Engineer: The target is antibiotic biosynthesis monooxygenase: MFDYLAYNELRGMVVVRIWEGRVPKEKADEYGKFLIERAVPDYKSVPGNLGVYILKREEGNAVKFMIITLWQDIDSIKVFAGEDYEKTKYYPEDEDFLLEFPEKVRHYELLYRE
The starting antibody Fv, numbered sequentially along each chain, is: VH: EVQLQQSGPELVRPGASMKISCKASGYTFTNFFINWVKQSHGKNLEWIGLIIINAGKTSYNQKFKGKATLTVDKSSSTAYMELLSLTSEDSAVYYCARRADDDDGVILFAYWGQGTTLTVSS VL: QAVVTQESALTTSPGETVTLTCRSSTGAVTTSNNVNWVQEKPDHLFTGLIGGTNTRAPGVPARFSGSLIGDKAALTITGAQTEDEAIYFCALRYSNDKVFGGGTKLTVL

Structure prediction before any mutation:
Amino acid sequence: MFDYLAYNELRGMVVVRIWEGRVPKEKADEYGKFLIERAVPDYKSVPGNLGVYILKREEGNAVKFMIITLWQDIDSIKVFAGEDYEKTKYYPEDEDFLLEFPEKVRHYELLYRE
Amino acid sequence: EVQLQQSGPELVRPGASMKISCKASGYTFTNFFINWVKQSHGKNLEWIGLIIINAGKTSYNQKFKGKATLTVDKSSSTAYMELLSLTSEDSAVYYCARRADDDDGVILFAYWGQGTTLTVSS
Amino acid sequence: QAVVTQESALTTSPGETVTLTCRSSTGAVTTSNNVNWVQEKPDHLFTGLIGGTNTRAPGVPARFSGSLIGDKAALTITGAQTEDEAIYFCALRYSNDKVFGGGTKLTVL
């Protein structure tokens, strides 16, 4: 069995970026379609993007979306989000859907994936 | 309280360009978009476009592409709209507007600037 | 391009209920149109009233309500007051565009 440190050194450090946003319930289907058709290609076009997951759940009178993106390193995220990569990147279309505009997104080191 | 303070009225000649300012206060400027609206002849409203303040990215009504350019100065909390190659058809009152921060719905035009009157005459 | 149509003028009296309508040239108005209602008072004093079809902006009196009625959007003022004399615009979203109606001049006599 190879130890945890040797495993991480061989694979590099994958970074997980998580964005959350809420839309009115009646707009959730359209927003989900927008994310898949317009936003996903932007993520996947960046060298070093390793995956995209888009999730939703109902929360009262709104639907919360979560976008989980996997990245080779922080430099890859900066190609997508700019030097201040922890700030949320929004599309003009978000003005018509989002109930609020969180200022920052959270980033995590990926410790395990199967 | 949210306030949008616009620059004063302008009288300009045809063919010129001019820039309207919209200074925001009472909120975190970079957390919102700014929309721009034209009011012709004291009645007809047209949406011009919007700017994402934090990124400077814009989206325009097709009618105003090439006519209007939206920019921002984050350090002064001021959005700008430049109008190019002015004609008498550009004479109007121009507004900046911001959405509400609301849990239940998208209220796009909640807060408005006082308007900037532009008169284009020879 | 979509055309948004409103009554040009309506007259009501204090205490009466009045309904302003907003019609789309492309078909029935739905929640995807994100109907917004805006009030203009003299001199160029604009205030947002309603967004998301029926959500009142902060500070807007409860007598203002938004709805969809048949194929149209509606702004209803229940118990109109003299200060409600104004021009009312609706705005409809079409994809990334927003289109304003021509405005309804409401007179309260």
């Amino acid at each position: 069995m190879f130890d945890y440190l040797a495993y991480n050194e061989l694979r590099g450090m994958v970074v997980v970026r998580i964005w959350e946003g809420r839309v009115p319930k009646e707009k959730a289907d359209e927003y989900g379609k927008f994310l898949i058709e317009r936003a996903v290609p932007d993520y996947k076009s960046v060298p070093g993007n390793l995956g995209v997951y888009i999730l939703k759940r109902e929360e009262g009178n709104a639907v919360k979306f979560m976008i989980i993106t996997l990245w080779q390193d922080i430099d890859s995220i900066k190609v997508f989000a700019g030097e201040d990569y922890e700030k949320t990147k929004y599309y003009p279309e978000d003005e018509d859907f989002l109930l609020e505009f969180p200022e920052k997104v959270r980033h995590y080191e990926l410790l395990y994936r199967e | 309280e949210v306030q949008l303070q616009q620059s004063g009225p302008e009288l300009v000649r045809p063919g010129a360009s001019m820039k309207i300012s919209c200074k925001a206060s009472g909120y975190t400027f970079t957390n919102f978009f700014i929309n721009w609206v034209k009011q012709s002849h004291g009645k007809n409203l047209e949406w011009i476009g919007l700017i994402i303040i934090n990124a400077g990215k814009t989206s325009y009504n097709q009618k105003f592409k090439g006519k209007a350019t939206l920019t921002v100065d984050k350090s002064s909390s001021t959005a700008y709209m430049e109008l190019l190659s002015l004609t008498s058809e550009d004479s109007a009152v121009y507004y900046c507007a911001r959405r509400a921060d609301d849990d239940d719905g998208v209220i796009l035009f909640a807060y408005w600037g006082q308007g900037t009157t532009l008169t284009v005459s020879s | 391009q979509a055309v948004v149509t409103q009554e040009s003028a309506l007259t009501t009296s204090p205490g009466e209920t009045v309904t302003l309508t907003c019609r789309s040239s492309t078909g029935a108005v739905t929640t995807s149109n994100n109907v917004n209602w805006v009030q203009e008072k003299p001199d160029h004093l604009f205030t947002g009233l309603i967004g998301g079809t029926n959500t009142r902006a902060p500070g807007v009196p409860a007598r203002f309500s938004g709805s969809l009625i048949g194929d149209k959007a509606a702004l209803t003022i229940t118990g109109a007051q003299t200060e409600d004399e104004a021009i009312y615009f609706c705005a409809l979203r079409y994809s990334n565009d927003k289109v304003f109606g021509g405005g309804t001049k409401l007179t309260v006599l």

Analyst: All structures and binding effects here are computed estimates, untested by experiment.

Engineer: What does heavy-chain p.Leu50His/p.Asn54Arg/p.Arg99Lys do?

Analyst: Leu50 packs against target Pro92 and Glu95, and Asn54 grazes target Lys87 and Thr88. Arg99 rests on target Phe101, salt-bridges Glu95 and hydrogen-bonds to the backbone of Glu95, Leu98 and Leu99. The mutant is predicted to weaken binding sharply, and no reliable pose emerges. Lysine keeps the charge but may not reproduce arginine's spread of hydrogen bonds, though the other mutations could also contribute.

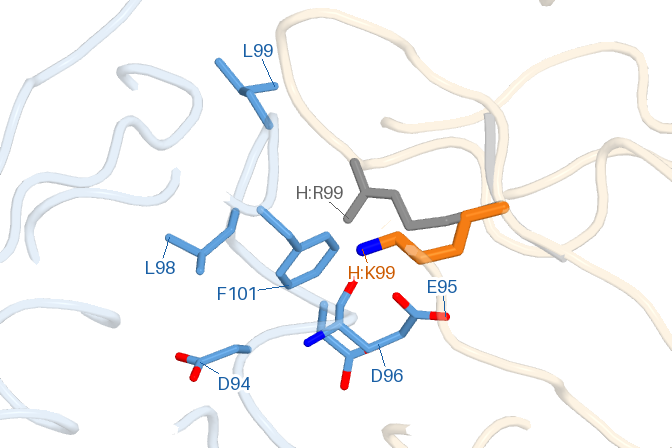
Heavy-chain p.Arg99Lys, overlaid on the earlier pose near target Glu95, Leu98 and Leu99, with the old side chain gray, the new orange and target residues blue. Dashes in these pictures mark polar contacts in a single prediction; only those that persist from model to model count as bonds in the text.

Engineer: And heavy-chain p.Lys57Phe/p.Arg99Phe/p.Leu108Lys?

Analyst: Lys57 lies against target Pro92, while Arg99 and Leu108 both meet target Glu95. This is a far poorer predicted binder, with no dependable placement. Phenylalanine has neither charge nor side-chain hydrogen-bond donors, so losing Arg99 is a plausible cause.

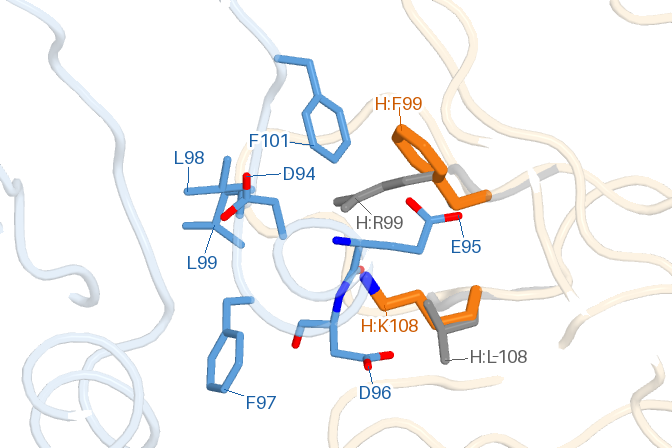
Heavy-chain p.Arg99Phe/p.Leu108Lys, overlaid on the earlier pose near target Glu95, Leu98 and Phe101.

Engineer: What about heavy-chain p.Arg99Thr/p.Asp103Ser with light-chain p.Ser95Ala?

Analyst: Besides the Arg99 network, this involves Asp103's salt bridge to target Arg22 and Ser95's faint contact with target Asp96. The modelled interaction gets much weaker, and the pose is uncertain. Short, neutral replacements presumably forfeit both heavy-chain salt bridges.

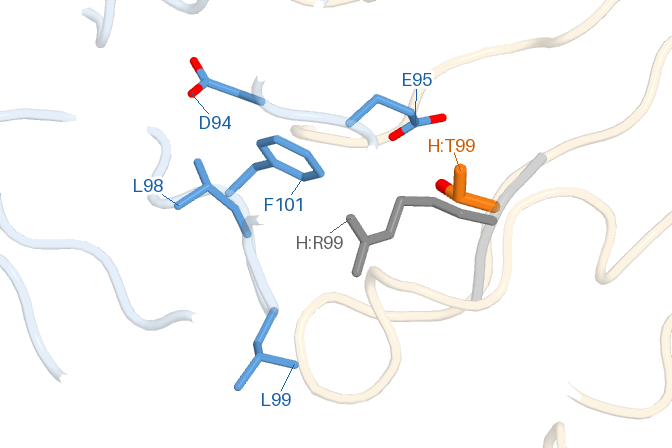
Heavy-chain p.Arg99Thr, overlaid on the earlier pose near target Glu95, Leu98 and Leu99.

Engineer: How does heavy-chain p.Phe29Ser/p.Lys57Glu fare?

Analyst: Phe29 has no persistent target contact, and Lys57 packs against target Pro92. The pair is computed to be favorable and becomes the best design so far. Ser29 stays clear of the target and Glu57 only brushes Pro92. Heavy-chain Thr30 and Asn31, however, gain contacts at target Phe101 and Glu103, while some others, including Arg99's salt bridge, drop out. The CDR-H1 loop may have settled differently, but neither mutation can be credited alone.

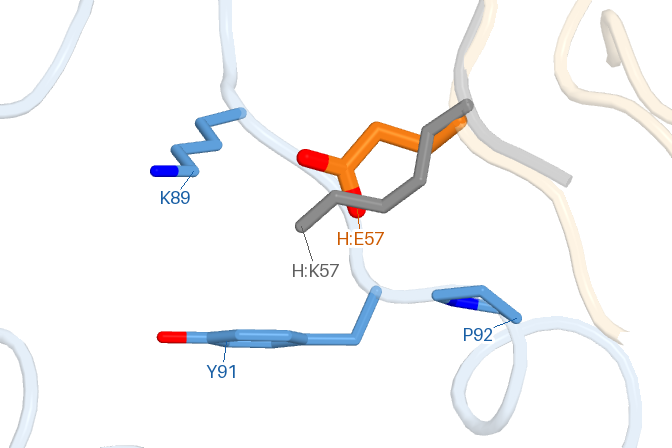
Heavy-chain p.Lys57Glu beside target Lys89, Tyr91 and Pro92.

Engineer: On that design, what does heavy-chain p.Asn35Asp/p.Arg99Tyr/p.Asp103Phe do?

Analyst: Asn35 hydrogen-bonds to target Glu95, Arg99 still holds the target backbone at Glu95 and Leu98, and Asp103 now just grazes target Leu99. Predicted binding weakens greatly, leaving no trustworthy pose. Putting an acid beside Glu95 while removing a neighboring positive charge probably creates repulsion.

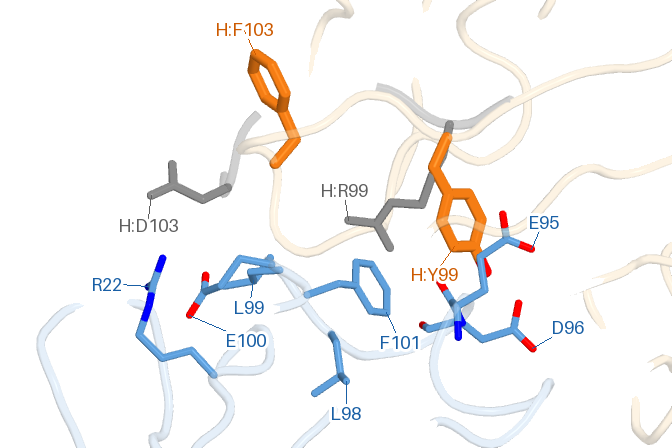
Heavy-chain p.Arg99Tyr/p.Asp103Phe, overlaid on the earlier pose near target Arg22, Glu95 and Leu99.

Engineer: And heavy-chain p.Phe33Trp?

Analyst: Phe33 sits against target Pro92, Glu95 and Phe101. The mutation is computed to be strongly unfavorable, and the complex has no convincing arrangement. The larger ring may not fit among its present neighbors.

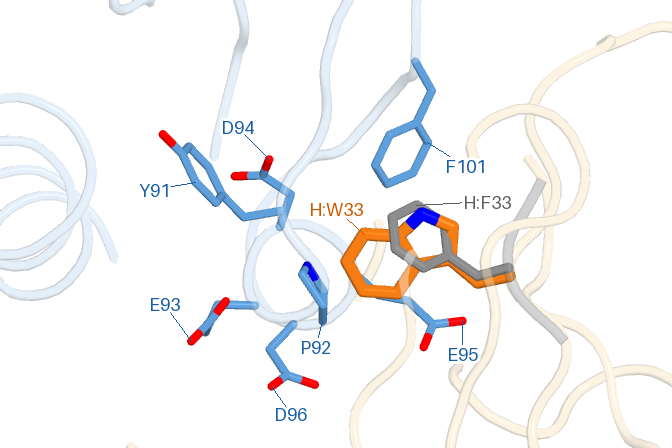
Heavy-chain p.Phe33Trp, overlaid on the earlier pose near target Pro92, Glu95 and Phe101.

Engineer: What happens with heavy-chain p.Ala55Asp?

Analyst: Ala55, in CDR-H2, makes no lasting target contact. Predicted binding is essentially unchanged, so the mutation is not kept. Asp55 skims target Lys89 and Tyr90, while CDR-H1 trades contacts at target Phe101 for others at Lys87 and Tyr90. These shifts seem to cancel.

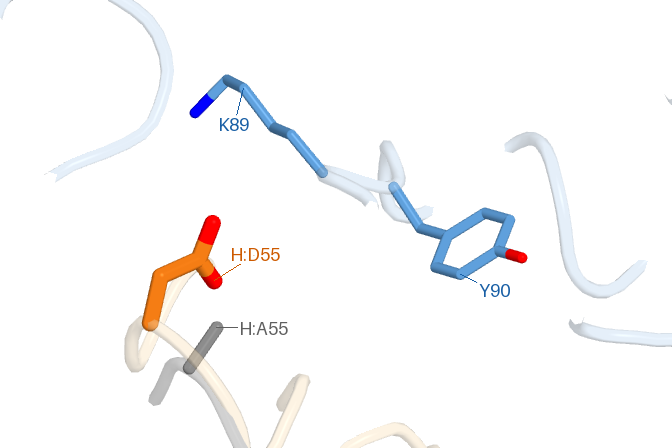
Heavy-chain p.Ala55Asp beside target Lys89 and Tyr90.

Engineer: What about heavy-chain p.Phe33Trp/p.Ile52Phe/p.Thr58Ser?

Analyst: Phe33 meets target Pro92, Glu95 and Phe101, Ile52 covers target Tyr90, Tyr91 and Pro92, and Thr58 brushes Pro92. The modelled interaction gets stronger, making this the best design so far. Trp33 adds Tyr91 to the old ring's contacts, Phe52 keeps only Tyr90, and Ser58 remains marginal. Heavy-chain Asn31 takes over from Thr30 in hydrogen-bonding to the target backbone. Since tryptophan alone was unfavorable, its companions matter, perhaps because Phe52 vacates space near Tyr91 and Pro92.

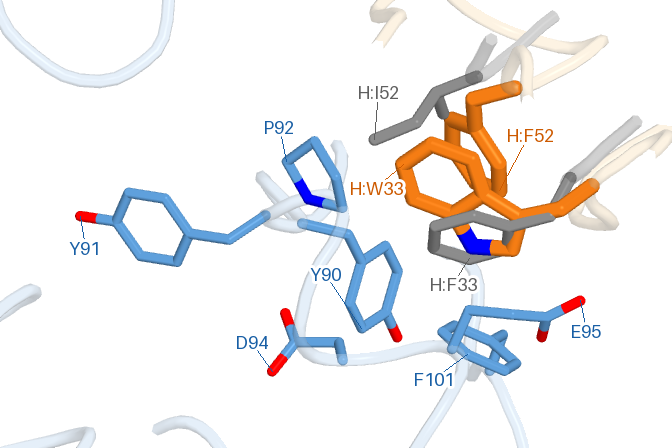
Heavy-chain p.Phe33Trp/p.Ile52Phe with target Tyr90, Tyr91, Pro92 and Phe101.

Engineer: From there, how does heavy-chain p.Asp104Trp with light-chain p.Ser95Asn/p.Lys98Thr do?

Analyst: Asp104 hydrogen-bonds to target Asn61. Ser95 lightly touches target Asp96, with which Lys98 forms a salt bridge. The mutant is a much poorer predicted binder and lacks a reliable pose. The lost charge pair or tryptophan's bulk could be responsible.

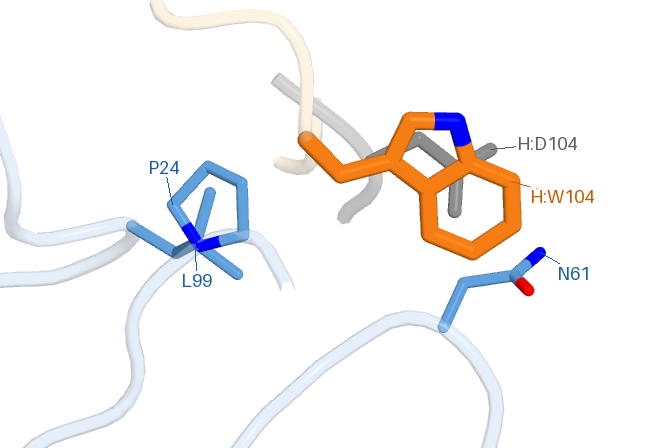
Heavy-chain p.Asp104Trp near target Pro24, Asn61 and Leu99.

Engineer: And heavy-chain p.Asn54Asp/p.Asp104Phe/p.Val106Gly?

Analyst: Asn54 and Asp104 hydrogen-bond to target Lys87 and Asn61 respectively, and Val106 packs against target Asp96 and Phe97. The combination is predicted to weaken binding severely. Asp54 salt-bridges Lys87 but sits near the like-charged target Glu103. Phe104 and Gly106 hardly reach the target, and heavy-chain Arg99 and Asp103 lose polar contacts at target Glu95 and Arg22. A loosened CDR-H3 likely costs more than the new bridge returns.

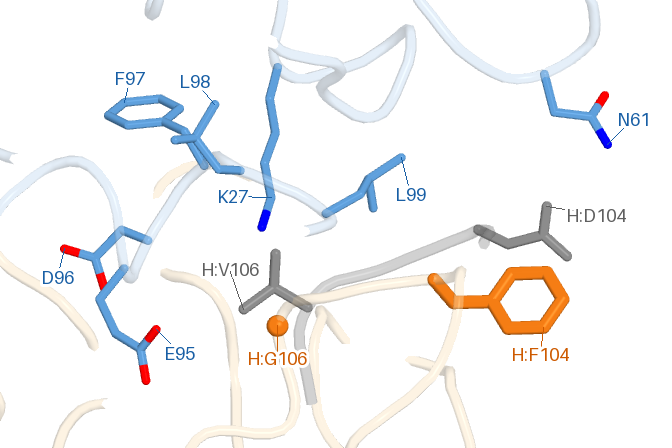
Heavy-chain p.Asp104Phe/p.Val106Gly with target Lys27, Asn61, Phe97 and Leu99.

Engineer: What does heavy-chain p.Leu50Phe/p.Asp103Ile do?

Analyst: Leu50 lies against target Glu95, and in this design Asp103 salt-bridges target Arg22. The pair is computed to be highly unfavorable, with no settled pose. Phenylalanine may crowd Glu95, and isoleucine cannot pair with arginine, but their effects cannot be separated.

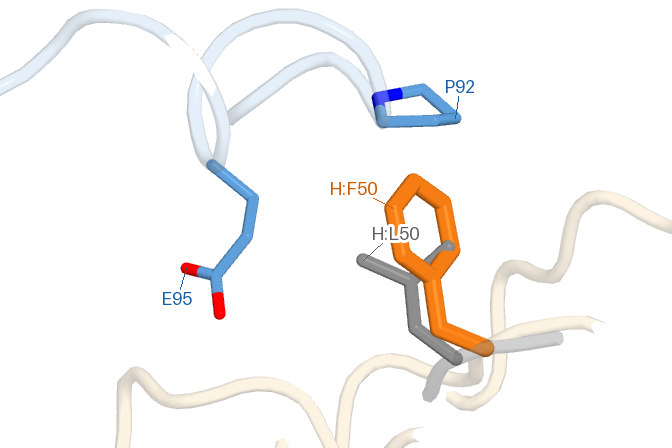
Heavy-chain p.Leu50Phe near target Pro92 and Glu95.

Engineer: What about heavy-chain p.Ala55Asp in this background?

Analyst: Ala55 again has no lasting target contact. Here the mutation is predicted to strengthen binding and joins the best design so far. Asp55 stays off the target too, but heavy-chain Trp33 gains packing on target Tyr90, and heavy-chain Asn35 regains its hydrogen bond to target Glu95. The effect appears indirect and dependent on background, and Asp55's own contacts do not explain it.

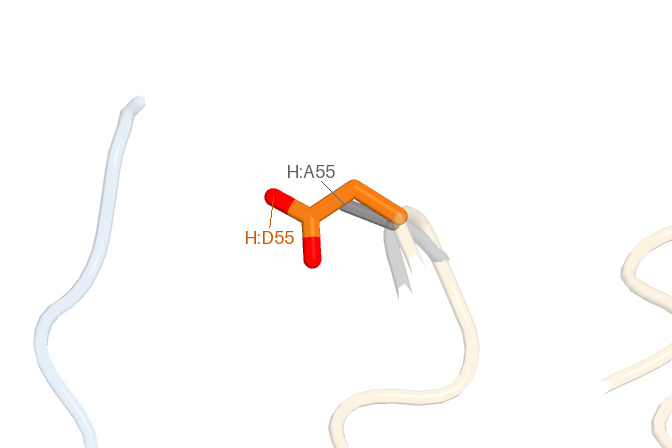
Heavy-chain p.Ala55Asp, with no target residue close enough to draw.

Engineer: And heavy-chain p.Asn31Met with light-chain p.Asn34Asp/p.Asn96His?

Analyst: Asn31 hydrogen-bonds to the backbone of target Phe101 and Pro102 and touches Glu103. Asn34 and Asn96 hydrogen-bond to target Lys27 and Glu93 respectively. The mutant is a better predicted binder and becomes the best design so far. Met31 packs against target Tyr90 and Glu103, Asp34 salt-bridges Lys27, and His96 lies against target Pro92 and Glu93 while hydrogen-bonding to Asp96. Together these seem to outweigh the losses, which include light-chain Arg93's salt bridge to Asp96.

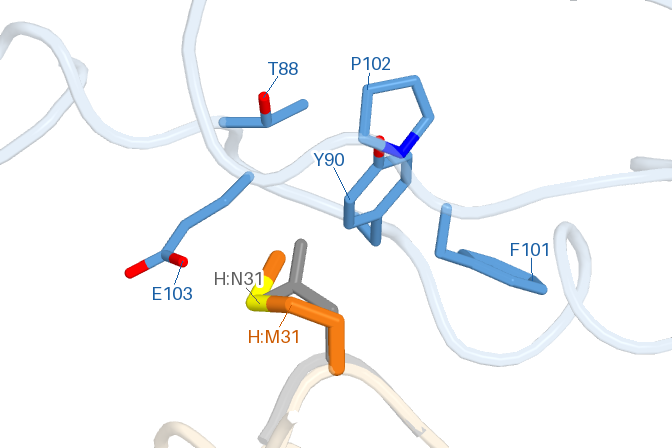
Heavy-chain p.Asn31Met with target Tyr90, Phe101, Pro102 and Glu103.

Engineer: How does heavy-chain p.Trp33Val/p.Asn54Glu with light-chain p.His96Tyr compare?

Analyst: Trp33 spans target Tyr90, Tyr91, Pro92, Glu95 and Phe101. Asn54 and His96 hydrogen-bond to target Lys87 and Asp96 respectively. The modelled interaction gets far weaker. Val33 retains only Glu95, Glu54 salt-bridges Lys87, and Tyr96 packs against target Phe34, Glu93 and Phe97 without the hydrogen bond. Losing the broad aromatic contact is probably a major cost.

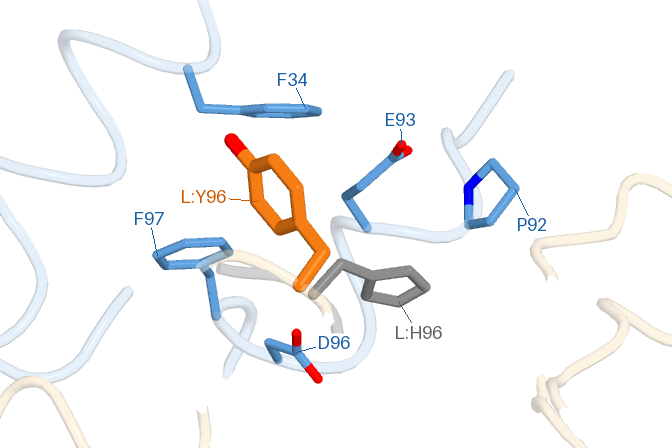
Light-chain p.His96Tyr with target Phe34, Glu93, Asp96 and Phe97.

Engineer: Which design is best overall?

Analyst: It combines heavy-chain p.Phe29Ser/p.Asn31Met/p.Phe33Trp/p.Ile52Phe/p.Ala55Asp/p.Lys57Glu/p.Thr58Ser with light-chain p.Asn34Asp/p.Asn96His. It is a far better predicted binder than the start, with a confidently modelled interface.
Its sequence is: VH: EVQLQQSGPELVRPGASMKISCKASGYTSTMFWINWVKQSHGKNLEWIGLIFINDGESSYNQKFKGKATLTVDKSSSTAYMELLSLTSEDSAVYYCARRADDDDGVILFAYWGQGTTLTVSS VL: QAVVTQESALTTSPGETVTLTCRSSTGAVTTSNDVNWVQEKPDHLFTGLIGGTNTRAPGVPARFSGSLIGDKAALTITGAQTEDEAIYFCALRYSHDKVFGGGTKLTVL

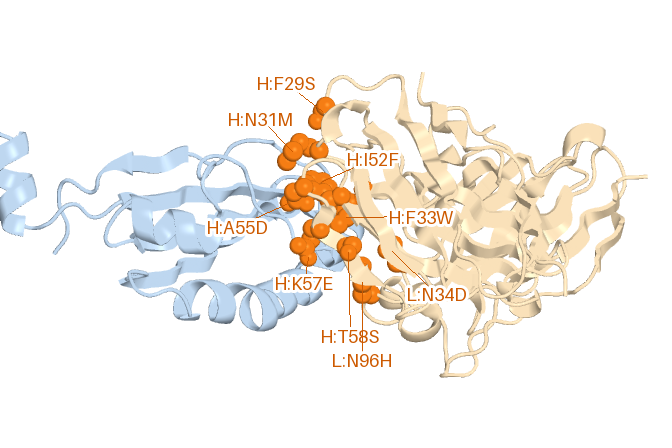
The final complex, with the target pale blue, the binder pale orange and side chains that differ from the start as orange spheres.

Engineer: So what does this target want from a binder?

Analyst: The predictions favor surrounding target Glu95 with heavy-chain Arg99 for charge and backbone hydrogen bonds, Asn35 as a neutral donor, and leucines at 50 and 108 for packing. The target's Tyr90, Tyr91, Pro92 and Phe101 suit broad nonpolar side chains, supplied jointly by heavy-chain Trp33, Phe52 and Met31. On the light chain, they favor Asp34 facing target Lys27, Arg93 facing target Glu30, and His96 and Lys98 facing target Asp96.

They argue against replacing heavy-chain Arg99, putting rings at 50, removing the acids at 103 and 104 or adding one at 54, although all these changes came with other mutations. They also disfavor tryptophan at heavy-chain 33 without accompanying changes, and giving up broad packing while gaining a peripheral salt bridge.